Mutations in an antibody Fv against adipose-secreted signaling protein

The target was adipose-secreted signaling protein from Aspidochirotida: MEESKISADVPVTPTKERRRSRTNSRVHFPEDVHDSEIKASHEYNSMIDVNLGFLQTHHVYEVQFTIQDSVKGPVTTSIDRQVIVKSVEAFPTQDGTGHDIVLTVLGHKDGIVNESFKLTSQDDPSLQVTVLLHTKVLGKDQGTPHLKDGIHVIGIEGGDDESESSDASVAME

The starting Fv, numbered sequentially along each of VH and VL, was: VH: EVQLQQSGPELEKPGASVKISCMASGYTFDDSTENWVKQSNGKSLEWIGNIITLLNVVRYNQKFKDKATLTVDKSSSTAYMQLKSLTSEDSAVYYCAREERSGGTPVGKEYWGQGTSVTVSS VL: DIVMTQSPATLSVTPGDRVSLSCRASQSIGISRHWYQQKSHESPRLLIKYAYTPGIPSRFSGSGSGSDFTLSINSVEPEDVGVYYCQNKYQMSVTFGSGTKLEIK

Co-folded model of the target and the binder:
Amino acid sequence: MEESKISADVPVTPTKERRRSRTNSRVHFPEDVHDSEIKASHEYNSMIDVNLGFLQTHHVYEVQFTIQDSVKGPVTTSIDRQVIVKSVEAFPTQDGTGHDIVLTVLGHKDGIVNESFKLTSQDDPSLQVTVLLHTKVLGKDQGTPHLKDGIHVIGIEGGDDESESSDASVAME
Amino acid sequence: EVQLQQSGPELEKPGASVKISCMASGYTFDDSTENWVKQSNGKSLEWIGNIITLLNVVRYNQKFKDKATLTVDKSSSTAYMQLKSLTSEDSAVYYCAREERSGGTPVGKEYWGQGTSVTVSS
Amino acid sequence: DIVMTQSPATLSVTPGDRVSLSCRASQSIGISRHWYQQKSHESPRLLIKYAYTPGIPSRFSGSGSGSDFTLSINSVEPEDVGVYYCQNKYQMSVTFGSGTKLEIK
């Protein structure tokens, strides 16, 4: 129960909990999910999976987590489709085993999002790792999610960007 | 290098308002976060708030929410902070600081203006 | 609000000394800590973002996690005189420490 690991989990509506489906954010509780920390998978085939859990539309989040990865030292970042990820900063960890990641995230449409970004070594551009983020973005009628540790709201969008949301590409899987 | 140029010193009476400008030169304004910081007595630093220009989001420190108003003019690459209802406690040096949010670098850079001294007569 | 407590308030050293400046947050702030340097009559300058900032002299390093952080200077130079501030940026909280003044004996 409290020992569930993120390595296999994608945030989905619980099928069994009780019929009270309810809102996903009403993961209240007792505590089923388990670990409130963002966990990154082991690197495999230059890929790392990270599950962000549930977010809300039109909320701007800062997201922080650490990965263990094979790319040494400073990196450049690139965002493949910019569905919800608006910026990425990545810093080598002090022990040299990975990177600390800081994202800015904003989703305009509800649904499941699987979005990737890449870290590329500045010292050897042939060395890359891809981070695949998994999240479910809730619409305003779907409740308020309980955010994982490392995710926090830095603002609620109320401006020009909403009028342009129709252009956002969505990688829903 | 990128430079942030702030408007000059202000001397005001209690109850007045002042608007401080911070103009960026040598770089684009689009992908930045514009912060404002108060320094009292040459030492204490307090964050006033910021604007995330790419996302059009304004945030305030609760202490300053009824004191300061932050705006940007993207066409002139200028950020503004207005302080209202000045008291002697508002006498300080005010800095703007720009965080770059452009991708492609491992660490975003940060640039500071030279500071604007505001003195409110008692 | 998250309070950042710095110690010592003043540190008098001789060039070549190795020094450590301490900062403690009133709660865990994860990686959301930064260090600034302010020389006399200058604006603050970001010195360490998280634990890393390219382009600063290698004698400066940041360490620590959770709520306890250290800025280290492994061989102080006369140009390092100034006030050093730690900063928290965890979530919606942005707060600075009161500063440590570094001076040469």
């Amino acid at each position: 129960m409290e020992e569930s690991k993120i390595s296999a989990d994608v945030p989905v509506t619980p099928t069994k909990e009780r019929r009270r489906s309810r809102t996903n954010s009403r993961v209240h509780f007792p505590e089923d999910v388990h670990d409130s920390e963002i966990k990154a998978s082991h690197e495999y085939n230059s890929m790392i999976d990270v599950n962000l859990g549930f977010l809300q539309t039109h909320h701007v989040y800062e997201v922080q987590f650490t990965i263990q990865d094979s790319v040494k030292g400073p990196v450049t970042t690139s965002i493949d489709r910019q569905v919800i990820v608006k910026s990425v900063e990545a810093f080598p960890t002090q022990d040299g085993t990975g990177h600390d990641i800081v994202l800015t995230v904003l989703g305009h449409k509800d649904g499941i999002v699987n979005e990737s970004f890449k870290l590329t070594s500045q010292d050897d551009p042939s060395l890359q790792v891809t981070v695949l983020l998994h999240t479910k973005v809730l619409g305003k009628d779907q409740g308020t999610p309980h955010l994982k540790d490392g995710i926090h709201v830095i603002g609620i969008e109320g401006g020009d960007d909403e009028s342009e949301s129709s252009d956002a590409s969505v990688a829903m899987e | 290098e990128v430079q942030l140029q702030q408007s000059g010193p202000e001397l005001e009476k209690p109850g007045a308002s002042v608007k401080i400008s911070c103009m960026a030169s040598g770089y684009t304004f689009d992908d930045s976060t514009e912060n404002w910081v108060k320094q009292s007595n040459g030492k204490s630093l307090e964050w006033i708030g910021n604007i995330i220009t790419l996302l059009n989001v304004v945030r305030y420190n609760q202490k300053f929410k009824d004191k300061a108003t932050l705006t940007v003019d993207k066409s002139s690459s200028t950020a503004y902070m207005q302080l209202k209802s000045l008291t002697s406690e508002d006498s300080a040096v005010y800095y703007c600081a720009r965080e770059e949010r452009s991708g492609g670098t491992p660490v975003g850079k940060e640039y500071w203006g030279q500071g604007t001294s505001v003195t409110v007569s008692s | 609000d998250i309070v950042m407590t710095q110690s010592p308030a003043t540190l008098s050293v001789t060039p070549g000394d190795r020094v450590s400046l301490s900062c403690r947050a009133s709660q865990s702030i994860g990686i959301s800590r930064h260090w600034y340097q302010q020389k006399s009559h200058e604006s603050p300058r970001l010195l360490i973002k998280y634990a890393y900032t390219p382009g600063i002299p290698s004698r400066f390093s940041g360490s620590g996690s959770g709520s306890d952080f250290t800025l280290s200077i492994n061989s102080v130079e006369p140009e390092d005189v100034g006030v050093y501030y730690c900063q928290n940026k965890y979530q919606m909280s942005v707060t600075f420490g009161s500063g440590t003044k570094l001076e040469i004996k």

All structures and outcomes were computed from models of the interface, not measured.

Mutant 1 combined VH Asn56 to Ser, VH Gly108 to Ser and VL Ile31 to Gln. It scored below the starting design, which remained the reference. Ile31, in CDR-L1, had packed against target Gln64 and Asp100, Gly108 had grazed target Glu89, and Asn56 had made no lasting contact. Losing the nonpolar Ile31 may have mattered, but the mutant could not be placed reliably on the target.

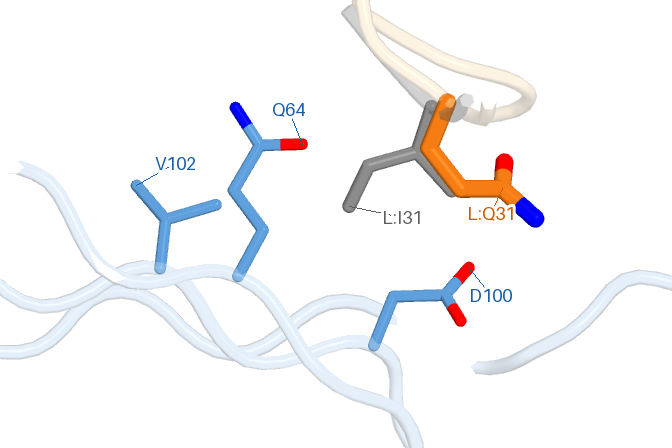
VL Ile31 to Gln near target Gln64, Asp100 and Val102, with the old side chain gray, the new one orange and target residues blue. Here and below, any dashes link polar atoms that lie close in one sampled model; the discussion ignores those that don't recur across predictions.

Mutant 2 carried VH Asn56 to Asp and VL Met92 to Arg. It was a better predicted binder and became the reference. Met92, in CDR-L3, had rested on target Ile154, whereas Arg only brushed Val153 and Ile154. Neither residue at VH 56 engaged the target steadily. The Fv shifted, and these contacts did not explain the gain.

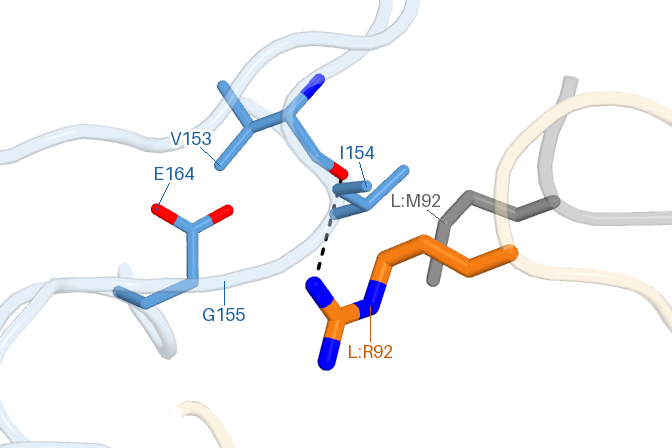
VL Met92 to Arg beside target Val153, Ile154, Gly155 and Glu164.

Mutant 3 changed VH Asp56 to Ser, VH Val107 to His and VL Ala51 to Lys, and scored below the reference. Val107, in CDR-H3, had packed against target Phe91, which the more polar His hardly reached. Lys51 lost alanine's contact with target Gln94, and Ser56 merely grazed target Gly158. As the Fv moved, VL Tyr50 gained a hydrogen bond to target Asp100 but left Val102. Weaker nonpolar packing plausibly contributed.

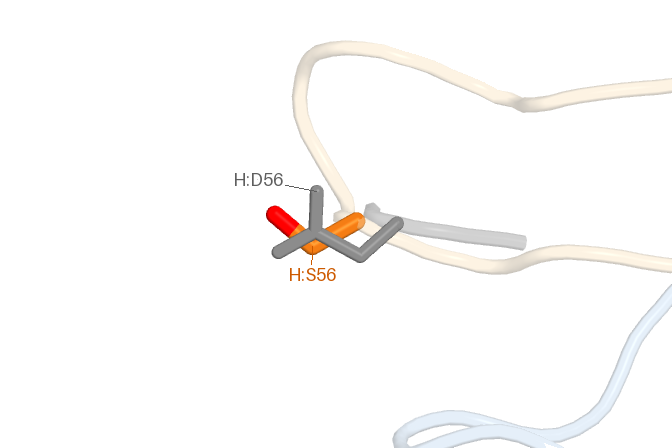
VH Asp56 to Ser, with no target residue near enough to be drawn.

Mutant 4, with VH Ser102 to Lys, VH Pro106 to Leu and VL Ser32 to Met, was a poorer predicted binder. Leu106 added target Thr76 to proline's contact with Gln122, while Lys102 found no steady partner. Met32 lay against target Glu62, Gln64 and Val102 but gave up serine's hydrogen bond to Gln64. The backbone bond from VH Gly108 to target Glu89 also broke in the altered pose, so the added packing apparently failed to repay the lost hydrogen bonds.

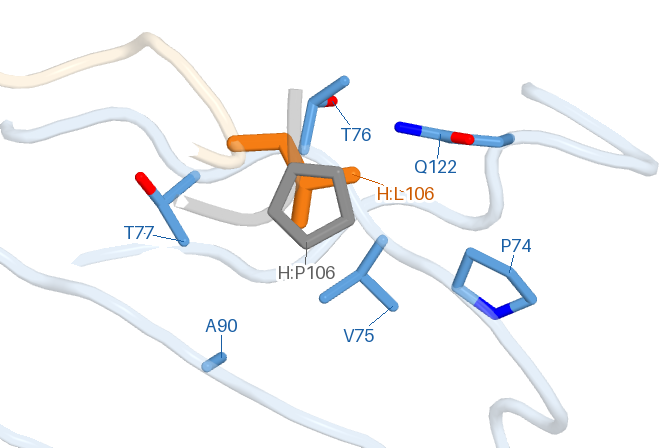
VH Pro106 to Leu near target Thr76, Ala90 and Gln122.

Mutant 5 introduced VH Arg59 to Asn, VL Tyr50 to Phe and VL Tyr90 to Ile. It scored below the reference. Phe50, in CDR-L2, still covered target Phe91 and Val102, but lacked the hydroxyl to bond with Glu89. Asn59 kept a hydrogen bond to the backbone of target Ile154 without arginine's packing, and Ile90 scarcely met target His152, where tyrosine had rested. Each mutation removed something, and any could have contributed.

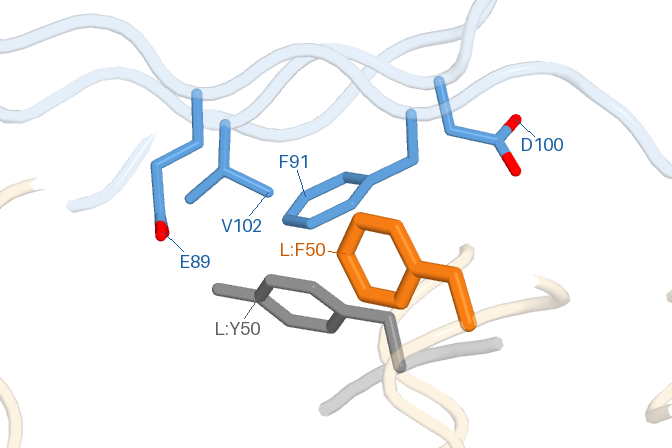
VL Tyr50 to Phe among target Glu89, Phe91, Asp100 and Val102.

Mutant 6 combined VH Gly108 to Leu, VL Ile31 to Pro and VL Tyr52 to Arg, and was a much poorer predicted binder. The original residues had, respectively, bonded to target Glu89, packed on Gln64 and Asp100, and leaned against Phe91. No dependable pose emerged. Replacing glycine and introducing proline both restrict a backbone, so distorted loops were one possible cause.

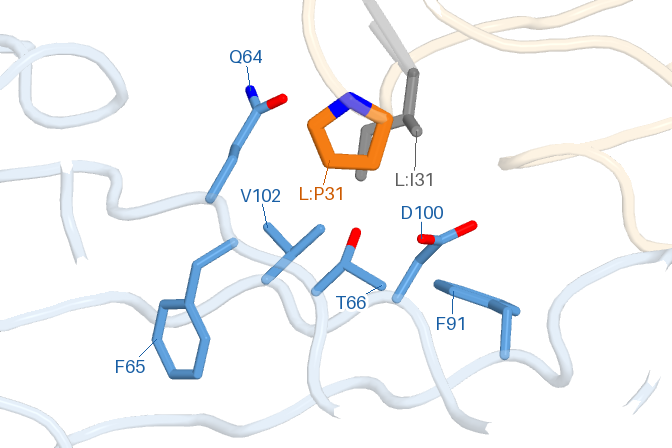
VL Ile31 to Pro near target Gln64, Asp100 and Val102.

Mutant 7 carried VH Leu55 to Arg, VL Ser32 to Leu and VL Gln91 to Phe. It scored far below the reference. Leu55, in CDR-H2, had contacted target Val60 and Leu106, a nonpolar patch probably ill suited to a long, charged side chain. Leu32 could not reproduce serine's side-chain bond to target Gln64, and Gln91 had packed on target His152. The mutant's position was too uncertain to assign new contacts.

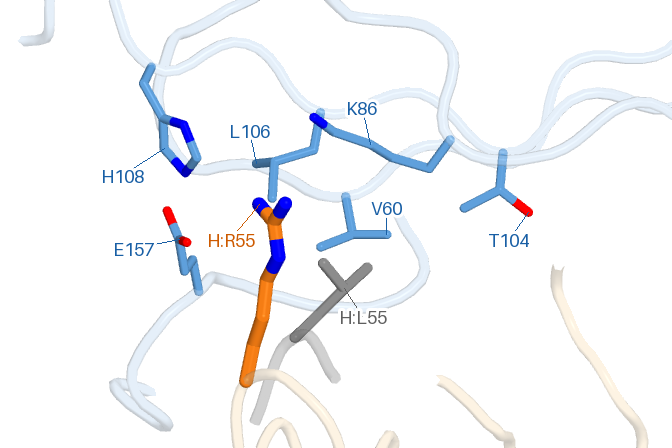
VH Leu55 to Arg, laid onto the reference pose, near target Val60, Lys86 and Leu106.

Mutant 8 changed VH Leu55, VH Ser102 and VL Ala51, each to Gly. A much better predicted binder, it became the reference. Gly55 only grazed target Leu106 and Glu157, but the Fv resettled and neighboring VH Leu54 now packed against target Lys86 and Leu106. Gly102 brushed target Ser87 instead of Val88, and Gly51 lost the contact with target Gln94. Removing bulk at VH 55 may have let Leu54 reach the surface, although the three mutations were not separated.

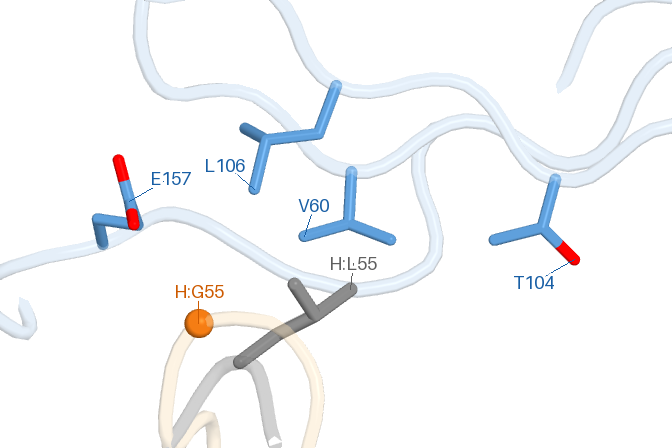
VH Leu55 to Gly near target Val60, Thr104, Leu106 and Glu157.

Mutant 9, with VH Val57 to Ile, VH Gly104 to Ser and VL Arg92 to Val, scored above the reference and replaced it. The longer Ile57 kept target Gly155 and exchanged Ile156 for Val60, perhaps covering surface that VH Leu55 had vacated. Ser104 lost glycine's backbone bond to target Thr77, but VH Gly103 took over that partner in the shifted pose. Val92 gave up a salt bridge that Arg92 had formed with target Asp167 in the reference, which suggested that this pair was dispensable.

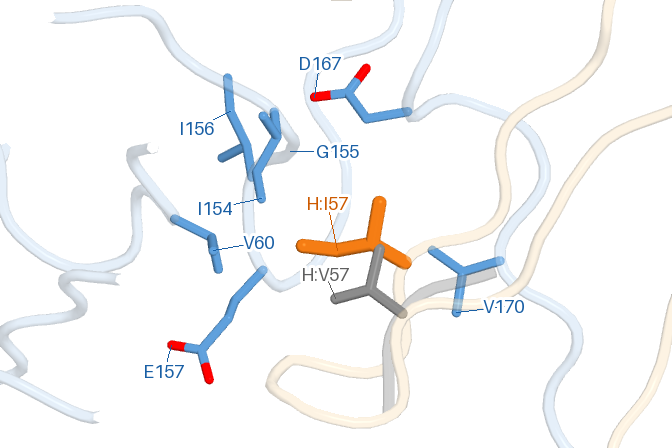
VH Val57 to Ile near target Val60, Gly155 and Ile156.

Mutant 10 introduced VH Gly55 to Phe, VH Val107 to Ser and VL Gly30 to Ser. It scored far below the reference. Phe55 spread over target Val60, Lys86, Thr104 and Leu106, but VH Leu54 lost its hold on Lys86 and Leu106. Ser107 still met target Phe91, while adjacent VH Pro106 lost its backbone bond to target Ala90. VL 30 stayed out of steady contact. The ring seemed to win its contacts at the expense of the overall fit.

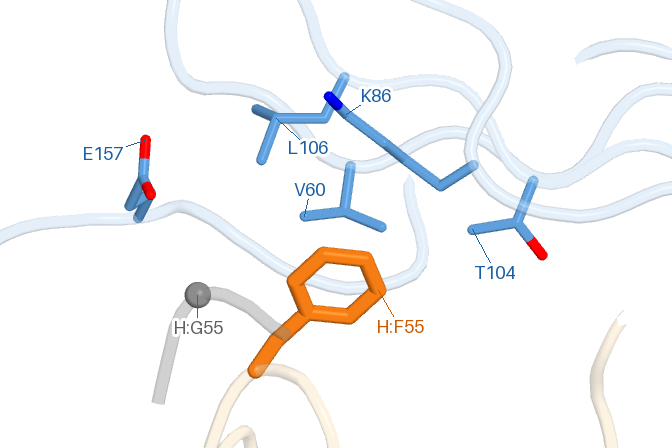
VH Gly55 to Phe among target Val60, Lys86, Thr104, Leu106 and Glu157.

Mutant 11 paired VH Gly55 to Phe with VH Glu110 to Ala and VL Ser32 to Lys. It was a much poorer predicted binder. Phe55 occupied the same patch, and VH Leu54 again lost its packing. Lys32 traded the hydrogen bond to target Gln64 for packing there and a salt bridge with Glu62, which did not rescue the design. VH 110 had no lasting contact in either form.

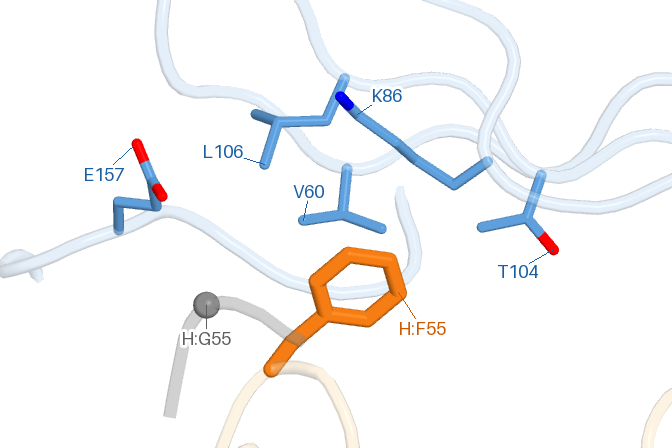
VH Gly55 to Phe near target Val60, Lys86, Thr104 and Leu106.

Mutant 12 combined VH Arg59 to Ile, VH Gly108 to Ile and VL Tyr50 to Gln, and scored far below the reference. Gln50 retained target Phe91 but lost Val102 and the bond to Glu89. Ile108 forfeited a second bond to Glu89, while Ile59, like Arg, only skimmed target Ile154. The Fv moved, also breaking its bonds to target Ala90 and Gln64. Disruption around the Glu89 to Phe91 strand was a likely cause.

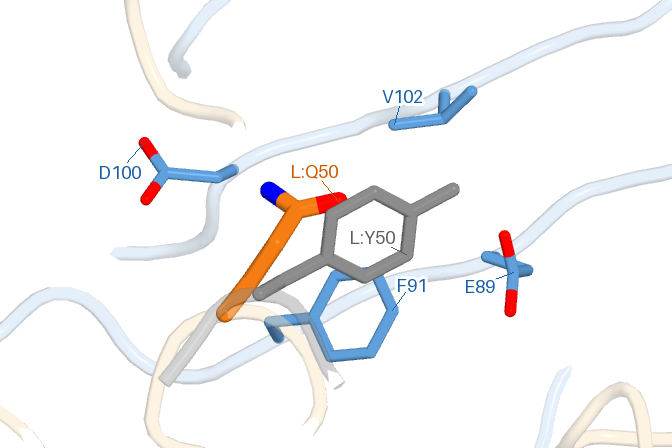
VL Tyr50 to Gln among target Glu89, Phe91, Asp100 and Val102.

Mutant 13 carried only VH Gly55 to Phe and VH Val107 to Ser. It was a much poorer predicted binder. As in mutant 10, Phe55 covered the patch around target Leu106, Ser107 met target Phe91, and both the VH Leu54 packing and the bond to target Ala90 disappeared. The VL 30 mutation was therefore unnecessary for a large loss. Phe55, shared with mutant 11, was the strongest suspect, though never tested alone.

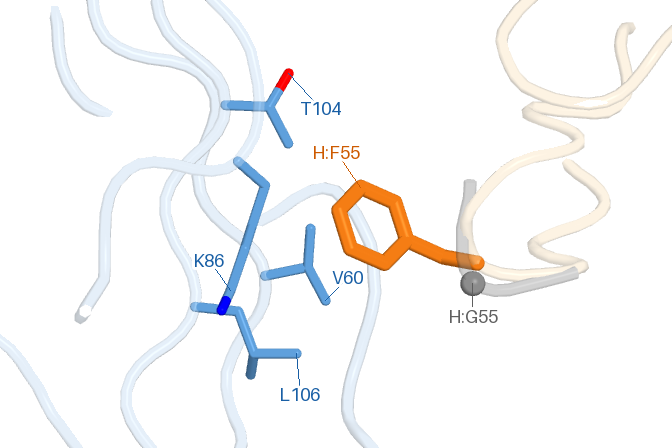
VH Gly55 to Phe, with the reference laid onto the new pose, near target Val60, Lys86, Thr104 and Leu106.

Mutant 14 changed VH Val58 to Ile, VH Ser104 to Asn and VH Pro106 to Asp, and scored below the reference. Asp106 packed against target Val75 and Thr76 and bonded to Gln122, but lost proline's backbone pairing with Ala90. Asn104 reached target Ser78, and VH 58 made no steady contact before or after. VL Tyr50 also let go of target Glu89. Proline's rigidity may have helped hold CDR-H3 against that strand.

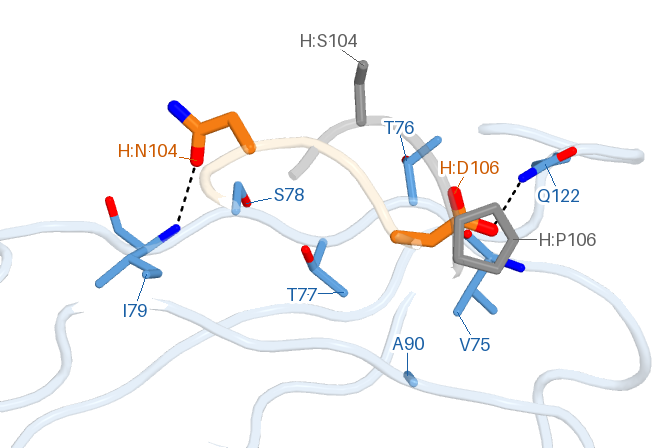
VH Pro106 to Asp and VH Ser104 to Asn near target Val75, Thr76, Ser78, Ala90 and Gln122.

The best design was mutant 9, a much better predicted binder than the start. It carried VH Gly55, Asp56, Ile57, Gly102 and Ser104 with VL Gly51 and Val92, and its interface was modelled with confidence: VH: EVQLQQSGPELEKPGASVKISCMASGYTFDDSTENWVKQSNGKSLEWIGNIITLGDIVRYNQKFKDKATLTVDKSSSTAYMQLKSLTSEDSAVYYCAREERGGSTPVGKEYWGQGTSVTVSS VL: DIVMTQSPATLSVTPGDRVSLSCRASQSIGISRHWYQQKSHESPRLLIKYGYTPGIPSRFSGSGSGSDFTLSINSVEPEDVGVYYCQNKYQVSVTFGSGTKLEIK

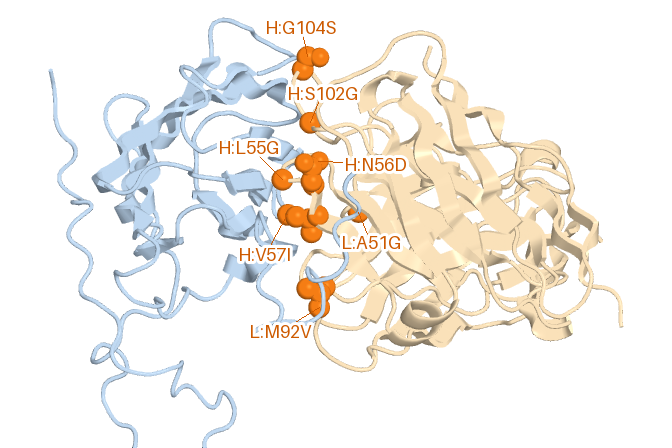
The final complex, with the target pale blue, the binder pale orange and side chains that differ from the start as orange spheres.

The predictions favored a binder centered on the target strand from Glu89 to Phe91. Glu89 took a salt bridge from VL Lys49 and hydrogen bonds from VL Tyr50 and the backbone of VH Gly108. Phe91 was covered by aromatic VL Tyr50 and Tyr52 and aliphatic VH Val107, while VH Pro106 and Gly103 bonded through their backbones to target Ala90 and Thr77.

On the flanks, the models favored nonpolar VL Ile31 and small, polar VL Ser32 at target Gln64. They also favored aliphatic VH Ile52, Leu54 and Ile57 against target Ile154, Leu106 and Val60, respectively, with glycine at VH 55 leaving room. Mutations were always tested in groups, so these preferences were inferences. The changes to avoid, by prediction, were bulk at VH 55 or VL 32, any side chain at VH 108, and replacement of VH Pro106, VH Val107, VL Ile31 or VL Tyr50.